# A nanobody against antibiotic biosynthesis monooxygenase

The target is antibiotic biosynthesis monooxygenase from Hyphomicrobiales: MSEKEHEQTGPIFAAIRRGKVKPGTAEEFAARVKAGALPAMKKMDGFKAYFLVAGAEDTIIAVSLFTNKAVAETSTQTLMPWIKENLGPLLASPTEAIDGEVIVSDTA

The starting nanobody, numbered sequentially, is: EVQLQASGGGLVQAGGSLRLSCAASRSLDDSVYNGWYRQAPGKQRELVASILDEKITLYPDSVKGRFAISRDNAENTVYLQMNSLKPEDTAVYYCNTVRKSGRQFWGQGTQVTVSS

All structures and effects on binding here are computed predictions, not measurements.

## CDR3 and CDR1

What is your best estimate: does V98N + G102Q strengthen, weaken or preserve the nanobody's binding?

Result: Weakens it greatly, by prediction. In CDR3, V98 grazes target T74 and T78, and the G102 backbone hydrogen-bonds to target T74. The variant cannot be placed reliably, and neither replacement can be blamed alone. The starting sequence remains the working design.

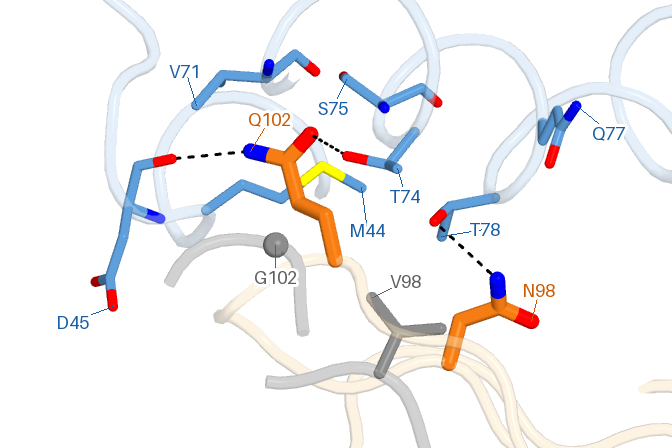
V98N + G102Q is shown near target T74 and T78, with old side chains gray, new ones orange and target residues blue. Dashes in these pictures mark polar contacts in a single prediction; the text follows the consensus of the predictions, so the two can differ.

Does S101Y + G102N tighten or loosen the binder's grip?

Result: The predicted grip is far looser. S101 only brushes target D45 and V71. Larger side chains might crowd this stretch of CDR3, but there is no dependable bound structure to confirm that.

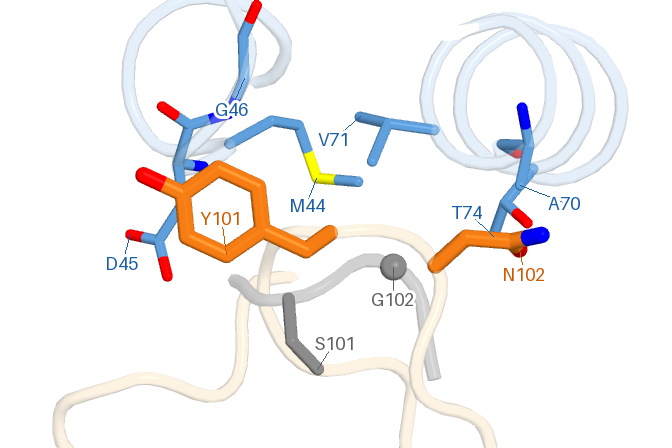
S101Y + G102N is overlaid on the earlier pose, near target D45, V71 and T74.

Is V32T likely to improve, impair or maintain binding?

Result: It is expected to impair binding severely. V32 in CDR1 rests against target K43 and M44. Threonine is similar in size, so its polar hydroxyl may be unwelcome beside methionine, although the variant's placement is uncertain.

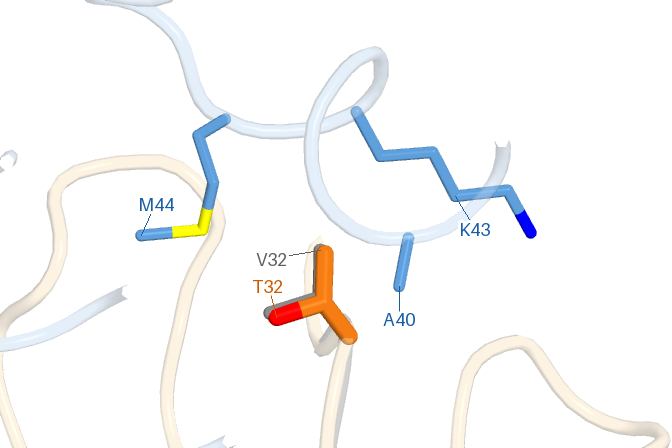
V32T is overlaid on the earlier pose, beside target A40, K43 and M44.

## CDR2 and CDR3

Does D53Y strengthen binding to the target?

Result: No, predicted binding gets weaker. D53 in CDR2 lies against target P39, A40 and K43, forming a salt bridge with the lysine. Tyrosine's contacts are unresolved, but losing the negative charge plausibly contributes.

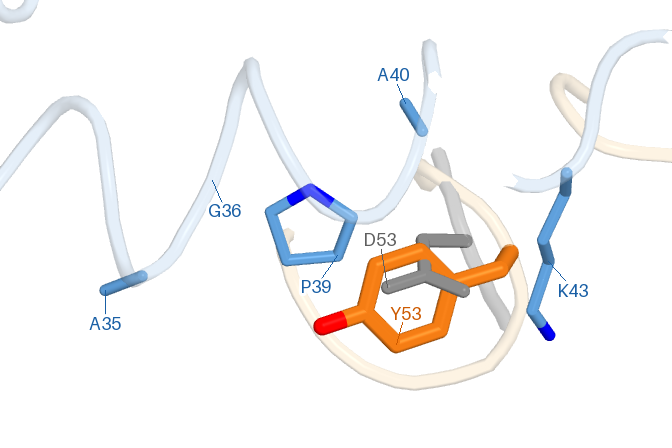
D53Y appears with target P39, A40 and K43.

Is the S101V variant a stronger or weaker binder than the working design?

Result: A weaker one, as modelled. Serine's faint contacts with target D45 and V71 offer little explanation, and the variant has no clear binding position.

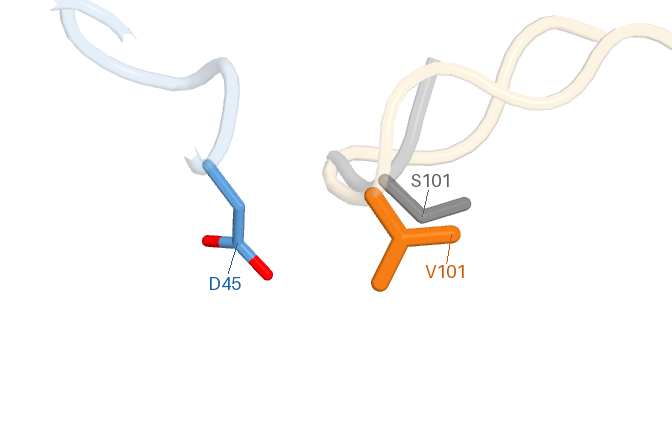
S101V is shown beside target D45.

Would you estimate that D53E + G102N strengthens, weakens or preserves binding?

Result: Weakens it sharply, by prediction. The acid paired with target K43 grows longer, while the glycine bonded to target T74 gains a side chain. Either could interfere, and no trustworthy complex emerges.

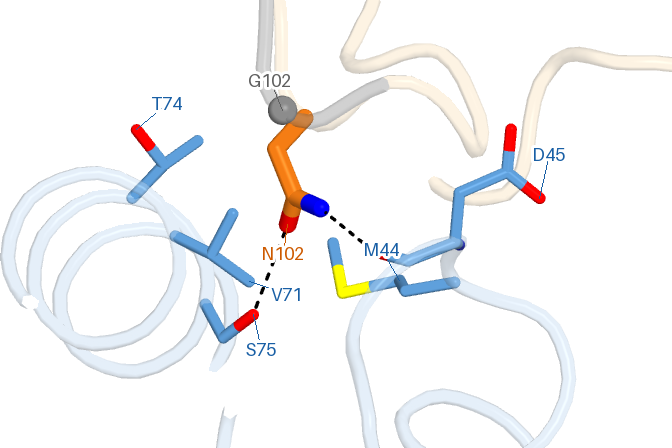
G102N is shown near target M44, V71 and T74.

Does S101P weaken or strengthen the hold on the target?

Result: The computed hold is much weaker, with no settled placement. Proline restricts the backbone and might disturb the flanking hydrogen bonds, from binder K100 to target D45 and from binder G102 to target T74.

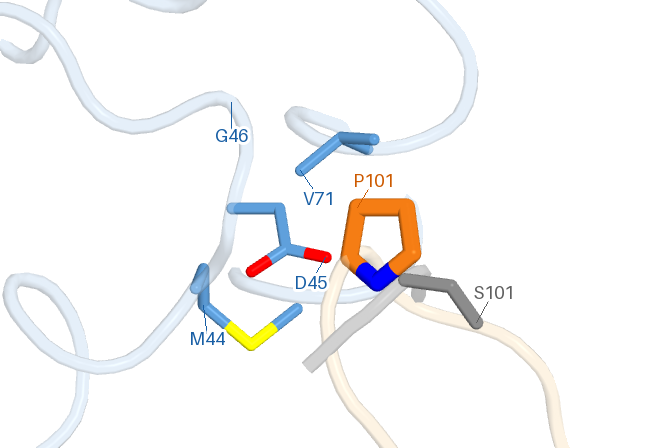
S101P is overlaid on the earlier pose, near target D45 and V71.

Would you expect L58F + G102P to improve, impair or maintain binding?

Result: It improves predicted binding, and both replacements enter the working design. P102 trades glycine's hydrogen bond for packing against target M44, V71 and T74. F58 keeps leucine's contacts with target P81 and E85 but loses target W82. Binder V32 also parts from target K43, and binder I56 from target G36. Proline's ring may suit its partly nonpolar patch, but this pair cannot show which replacement helps.

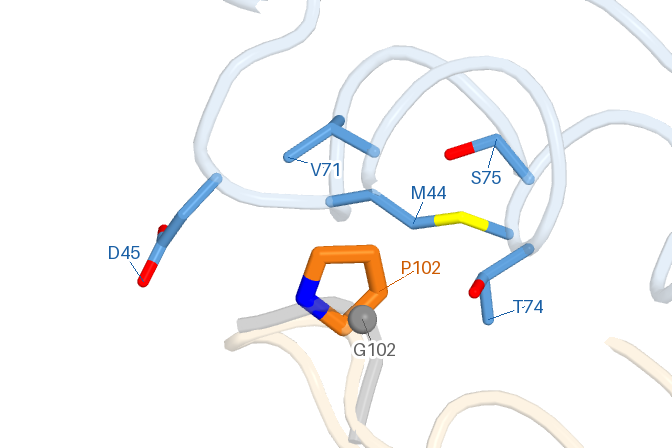
G102P appears with target M44, V71 and T74.

Does D53W make binding stronger?

Result: No, modelled binding gets far weaker. In the working design, D53 still touches target K43 and pairs with its charge. Bulky, neutral tryptophan cannot form that salt bridge, which may be why no convincing complex appears.

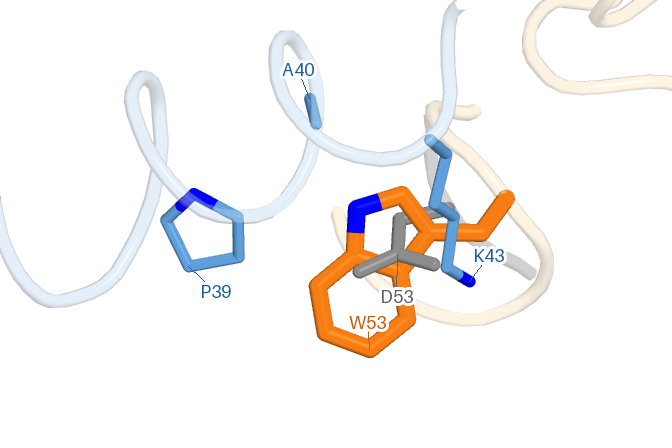
D53W is shown near target P39, A40 and K43.

Which better describes the F58Y variant: a stronger binder or a weaker one?

Result: A weaker one, by prediction. Tyrosine keeps the contact with target P81 but loses the one with target E85. The added hydroxyl may shift how the ring sits on this helix.

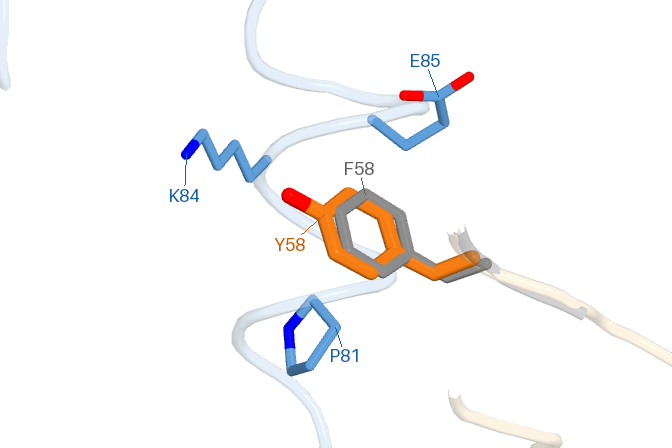
F58Y appears beside target P81, K84 and E85.

By your estimate, does V98W strengthen, weaken or preserve binding?

Result: Weakens it greatly, as computed. Valine only skims target T74 and T78, but light contact need not mean room for tryptophan. Crowding is plausible, though the variant's bound arrangement is uncertain.

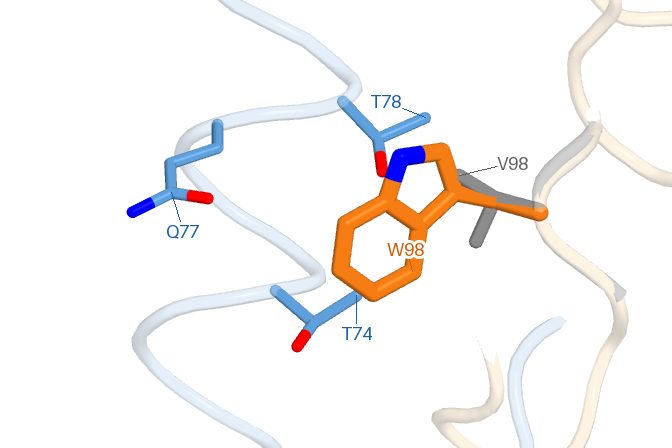
V98W is overlaid on the earlier pose, beside target T74, Q77 and T78.

Does D53E alone tighten or loosen the grip?

Result: The predicted grip is much looser. Glutamate retains the packing and salt bridge with target K43 and also reaches target A40, so the contacts do not explain the loss. Charge alone seems insufficient here.

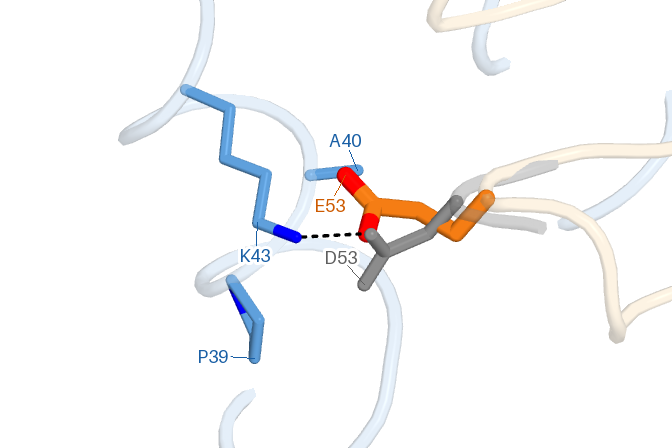
D53E is shown with target P39, A40 and K43.

## The target surface from V71 to E85

Is Y33L + P102I likely to improve, impair or maintain binding?

Result: It is expected to impair binding severely. The variant gives up both the aromatic ring on target T78 and the proline ring on target M44, V71 and T74. Its new contacts are unclear, and either change could be responsible.

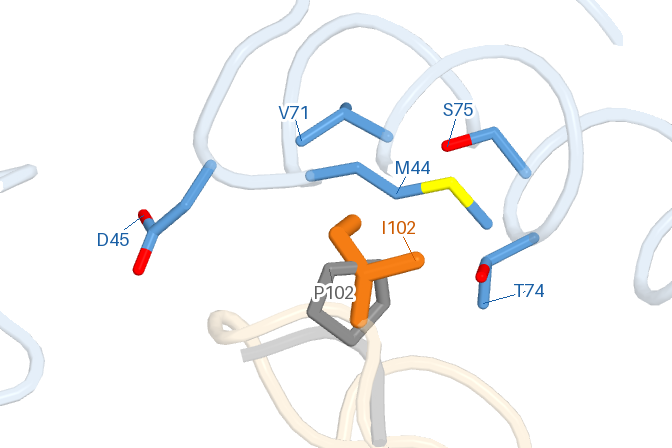
P102I appears near target M44, V71 and T74.

Does F58V strengthen binding to the target?

Result: Yes, predicted binding strengthens, and V58 joins the working design. Valine touches target P81 and E85 as phenylalanine does, while binder V98 now settles against target T78. The smaller side chain may let the binder sit more snugly.

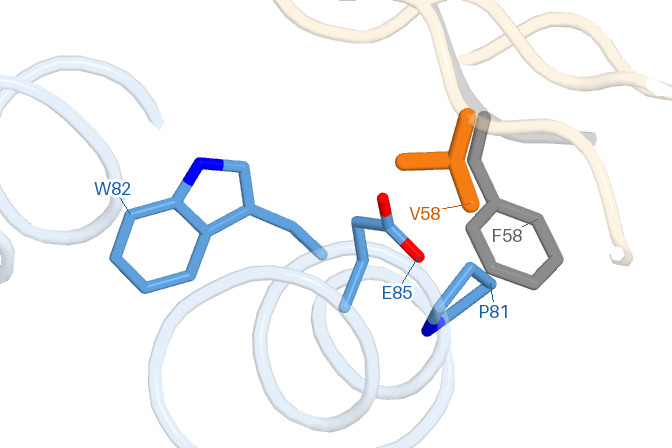
F58V is shown beside target P81, W82 and E85.

Is the V98H + P102H variant stronger or weaker than the working design?

Result: Neither; predicted binding is about equal, and the pair is not kept. H98 adds a hydrogen bond to its contact with target T78. H102 keeps proline's partners, reaches target D45 and S75, and hydrogen-bonds to target T74 and the target D45 backbone. Binder V32 meets target A40, and binder Q104 hydrogen-bonds to target Q77. The cost of burying polar groups may offset these gains.

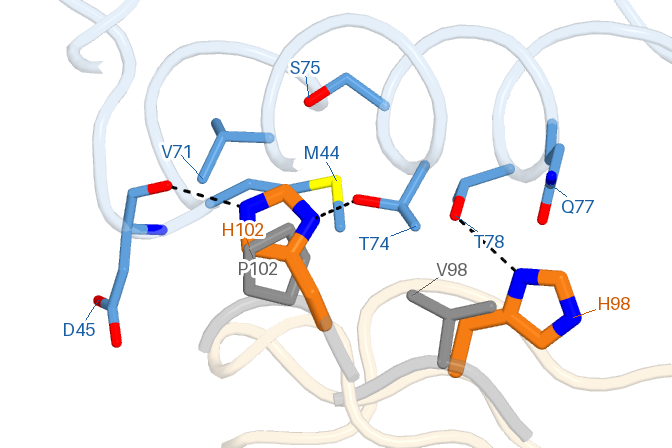
V98H + P102H appears with target D45, T74, S75 and T78.

What is your estimate for V98T: does it strengthen, weaken or preserve binding?

Result: Strengthens it, by prediction, and T98 is carried forward. Threonine keeps valine's branched shape and its packing against target T78, while adding a hydrogen bond to that residue. Gaining this bond without extra bulk probably explains the benefit.

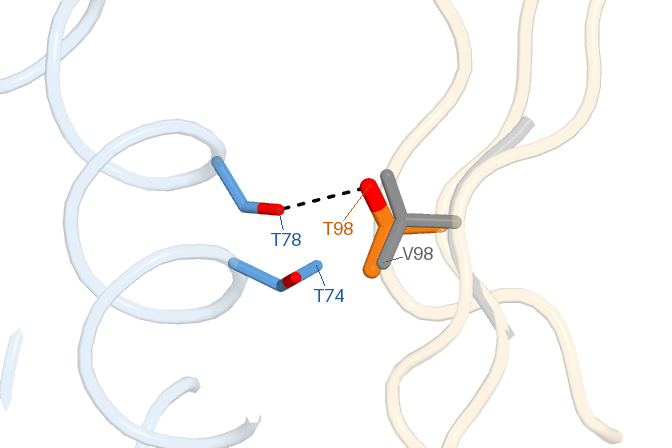
V98T is shown beside target T74 and T78.

## Around target A40, M44 and W82

Does V32L weaken or strengthen the binder's hold?

Result: Weakens it, as modelled. Valine touches only target M44, whereas leucine also reaches target A40 and K43. The wider contact does not help, perhaps because the longer side chain fits less comfortably.

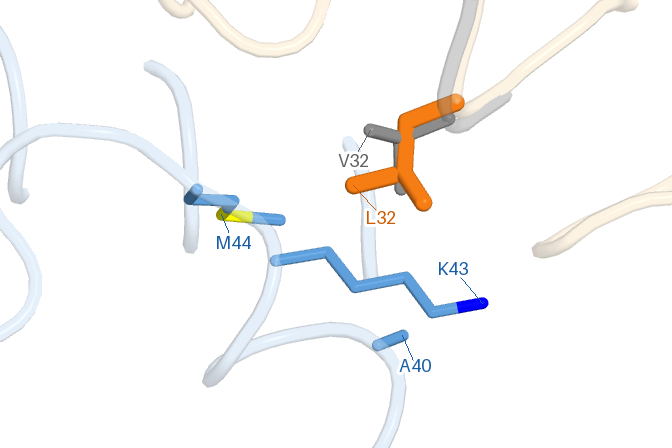
V32L appears with target A40, K43 and M44.

Would you expect S50H + L52F to improve, impair or maintain binding?

Result: It greatly impairs predicted binding. S50 scarcely reaches target P81, while H50 presses on target P81 and W82. F52 keeps leucine's partners, target A40, L79 and W82. Binder V32 gains target K43 and binder V58 gains target W82, but binder Y33 loses target P81. The combined bulk may shift the interface unfavorably.

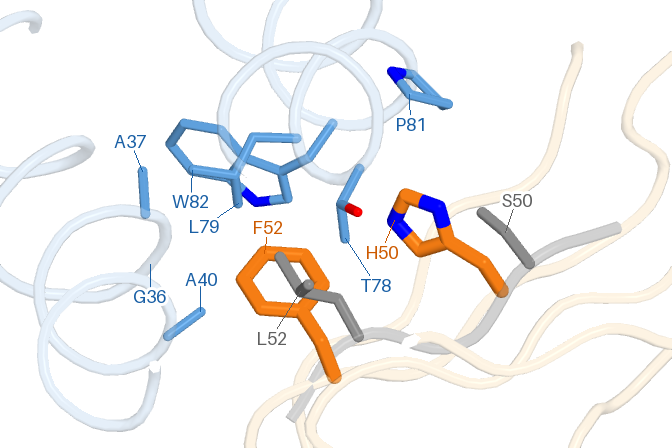
S50H + L52F is shown near target A40, L79, P81 and W82.

Does P102Q strengthen binding?

Result: No, computed binding gets far weaker. Glutamine still contacts target M44, V71 and T74 and adds hydrogen bonds to target S75 and the target D45 backbone, while binder Q104 meets target T74. These contacts do not account for the drop, which may reflect lost rigidity or the cost of burying an amide.

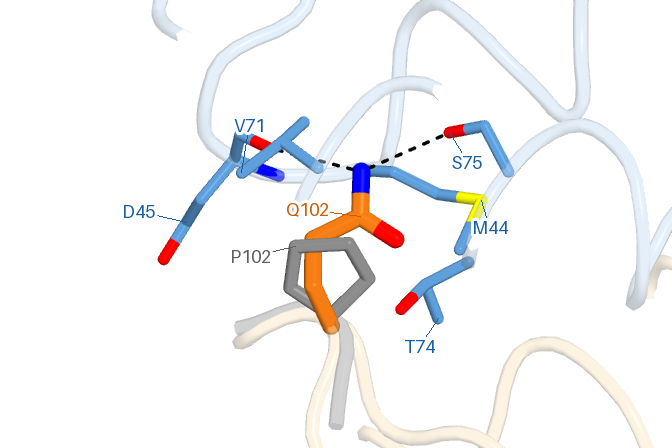
P102Q appears with target M44, D45, V71, T74 and S75.

## The whole interface

The best design carries L58V + V98T + G102P and is predicted to bind far better than the start, with a confidently modelled interface: EVQLQASGGGLVQAGGSLRLSCAASRSLDDSVYNGWYRQAPGKQRELVASILDEKITVYPDSVKGRFAISRDNAENTVYLQMNSLKPEDTAVYYCNTTRKSPRQFWGQGTQVTVSS

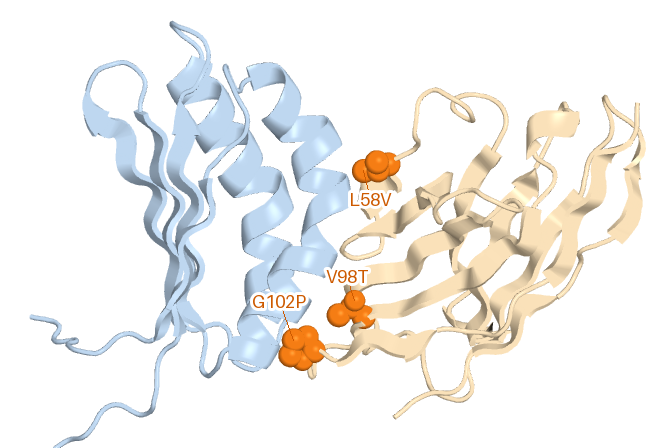
The final complex shows the target in pale blue and the binder in pale orange, with side chains that differ from the start as orange spheres.

The predictions favor compact side chains against this largely helical site: valine at binder position 58 on target P81 and E85, threonine at 98 to hydrogen-bond with target T78, and proline at 102 on target M44, V71 and T74. They also favor keeping binder V32 against target M44, the short acid D53 paired with target K43, and a serine at binder position 101.

Supporting contacts come from binder Y33 on target T78 and P81, binder L52 on target A40, L79 and W82, binder I56 on target G36 and W82, and binder L47 on target P81. Binder K64 forms a salt bridge with target E85, and binder K100 shares a backbone hydrogen bond with target D45. None of these is varied alone, so their preferences are less certain.

The predictions disfavor aromatic rings or a longer acid at binder position 53, threonine or leucine at 32, aromatic rings at 58, tryptophan at 98, valine or proline at 101, and glutamine at 102. They appear to reward close fit, since extra contacts from larger side chains repeatedly bring no gain in predicted binding.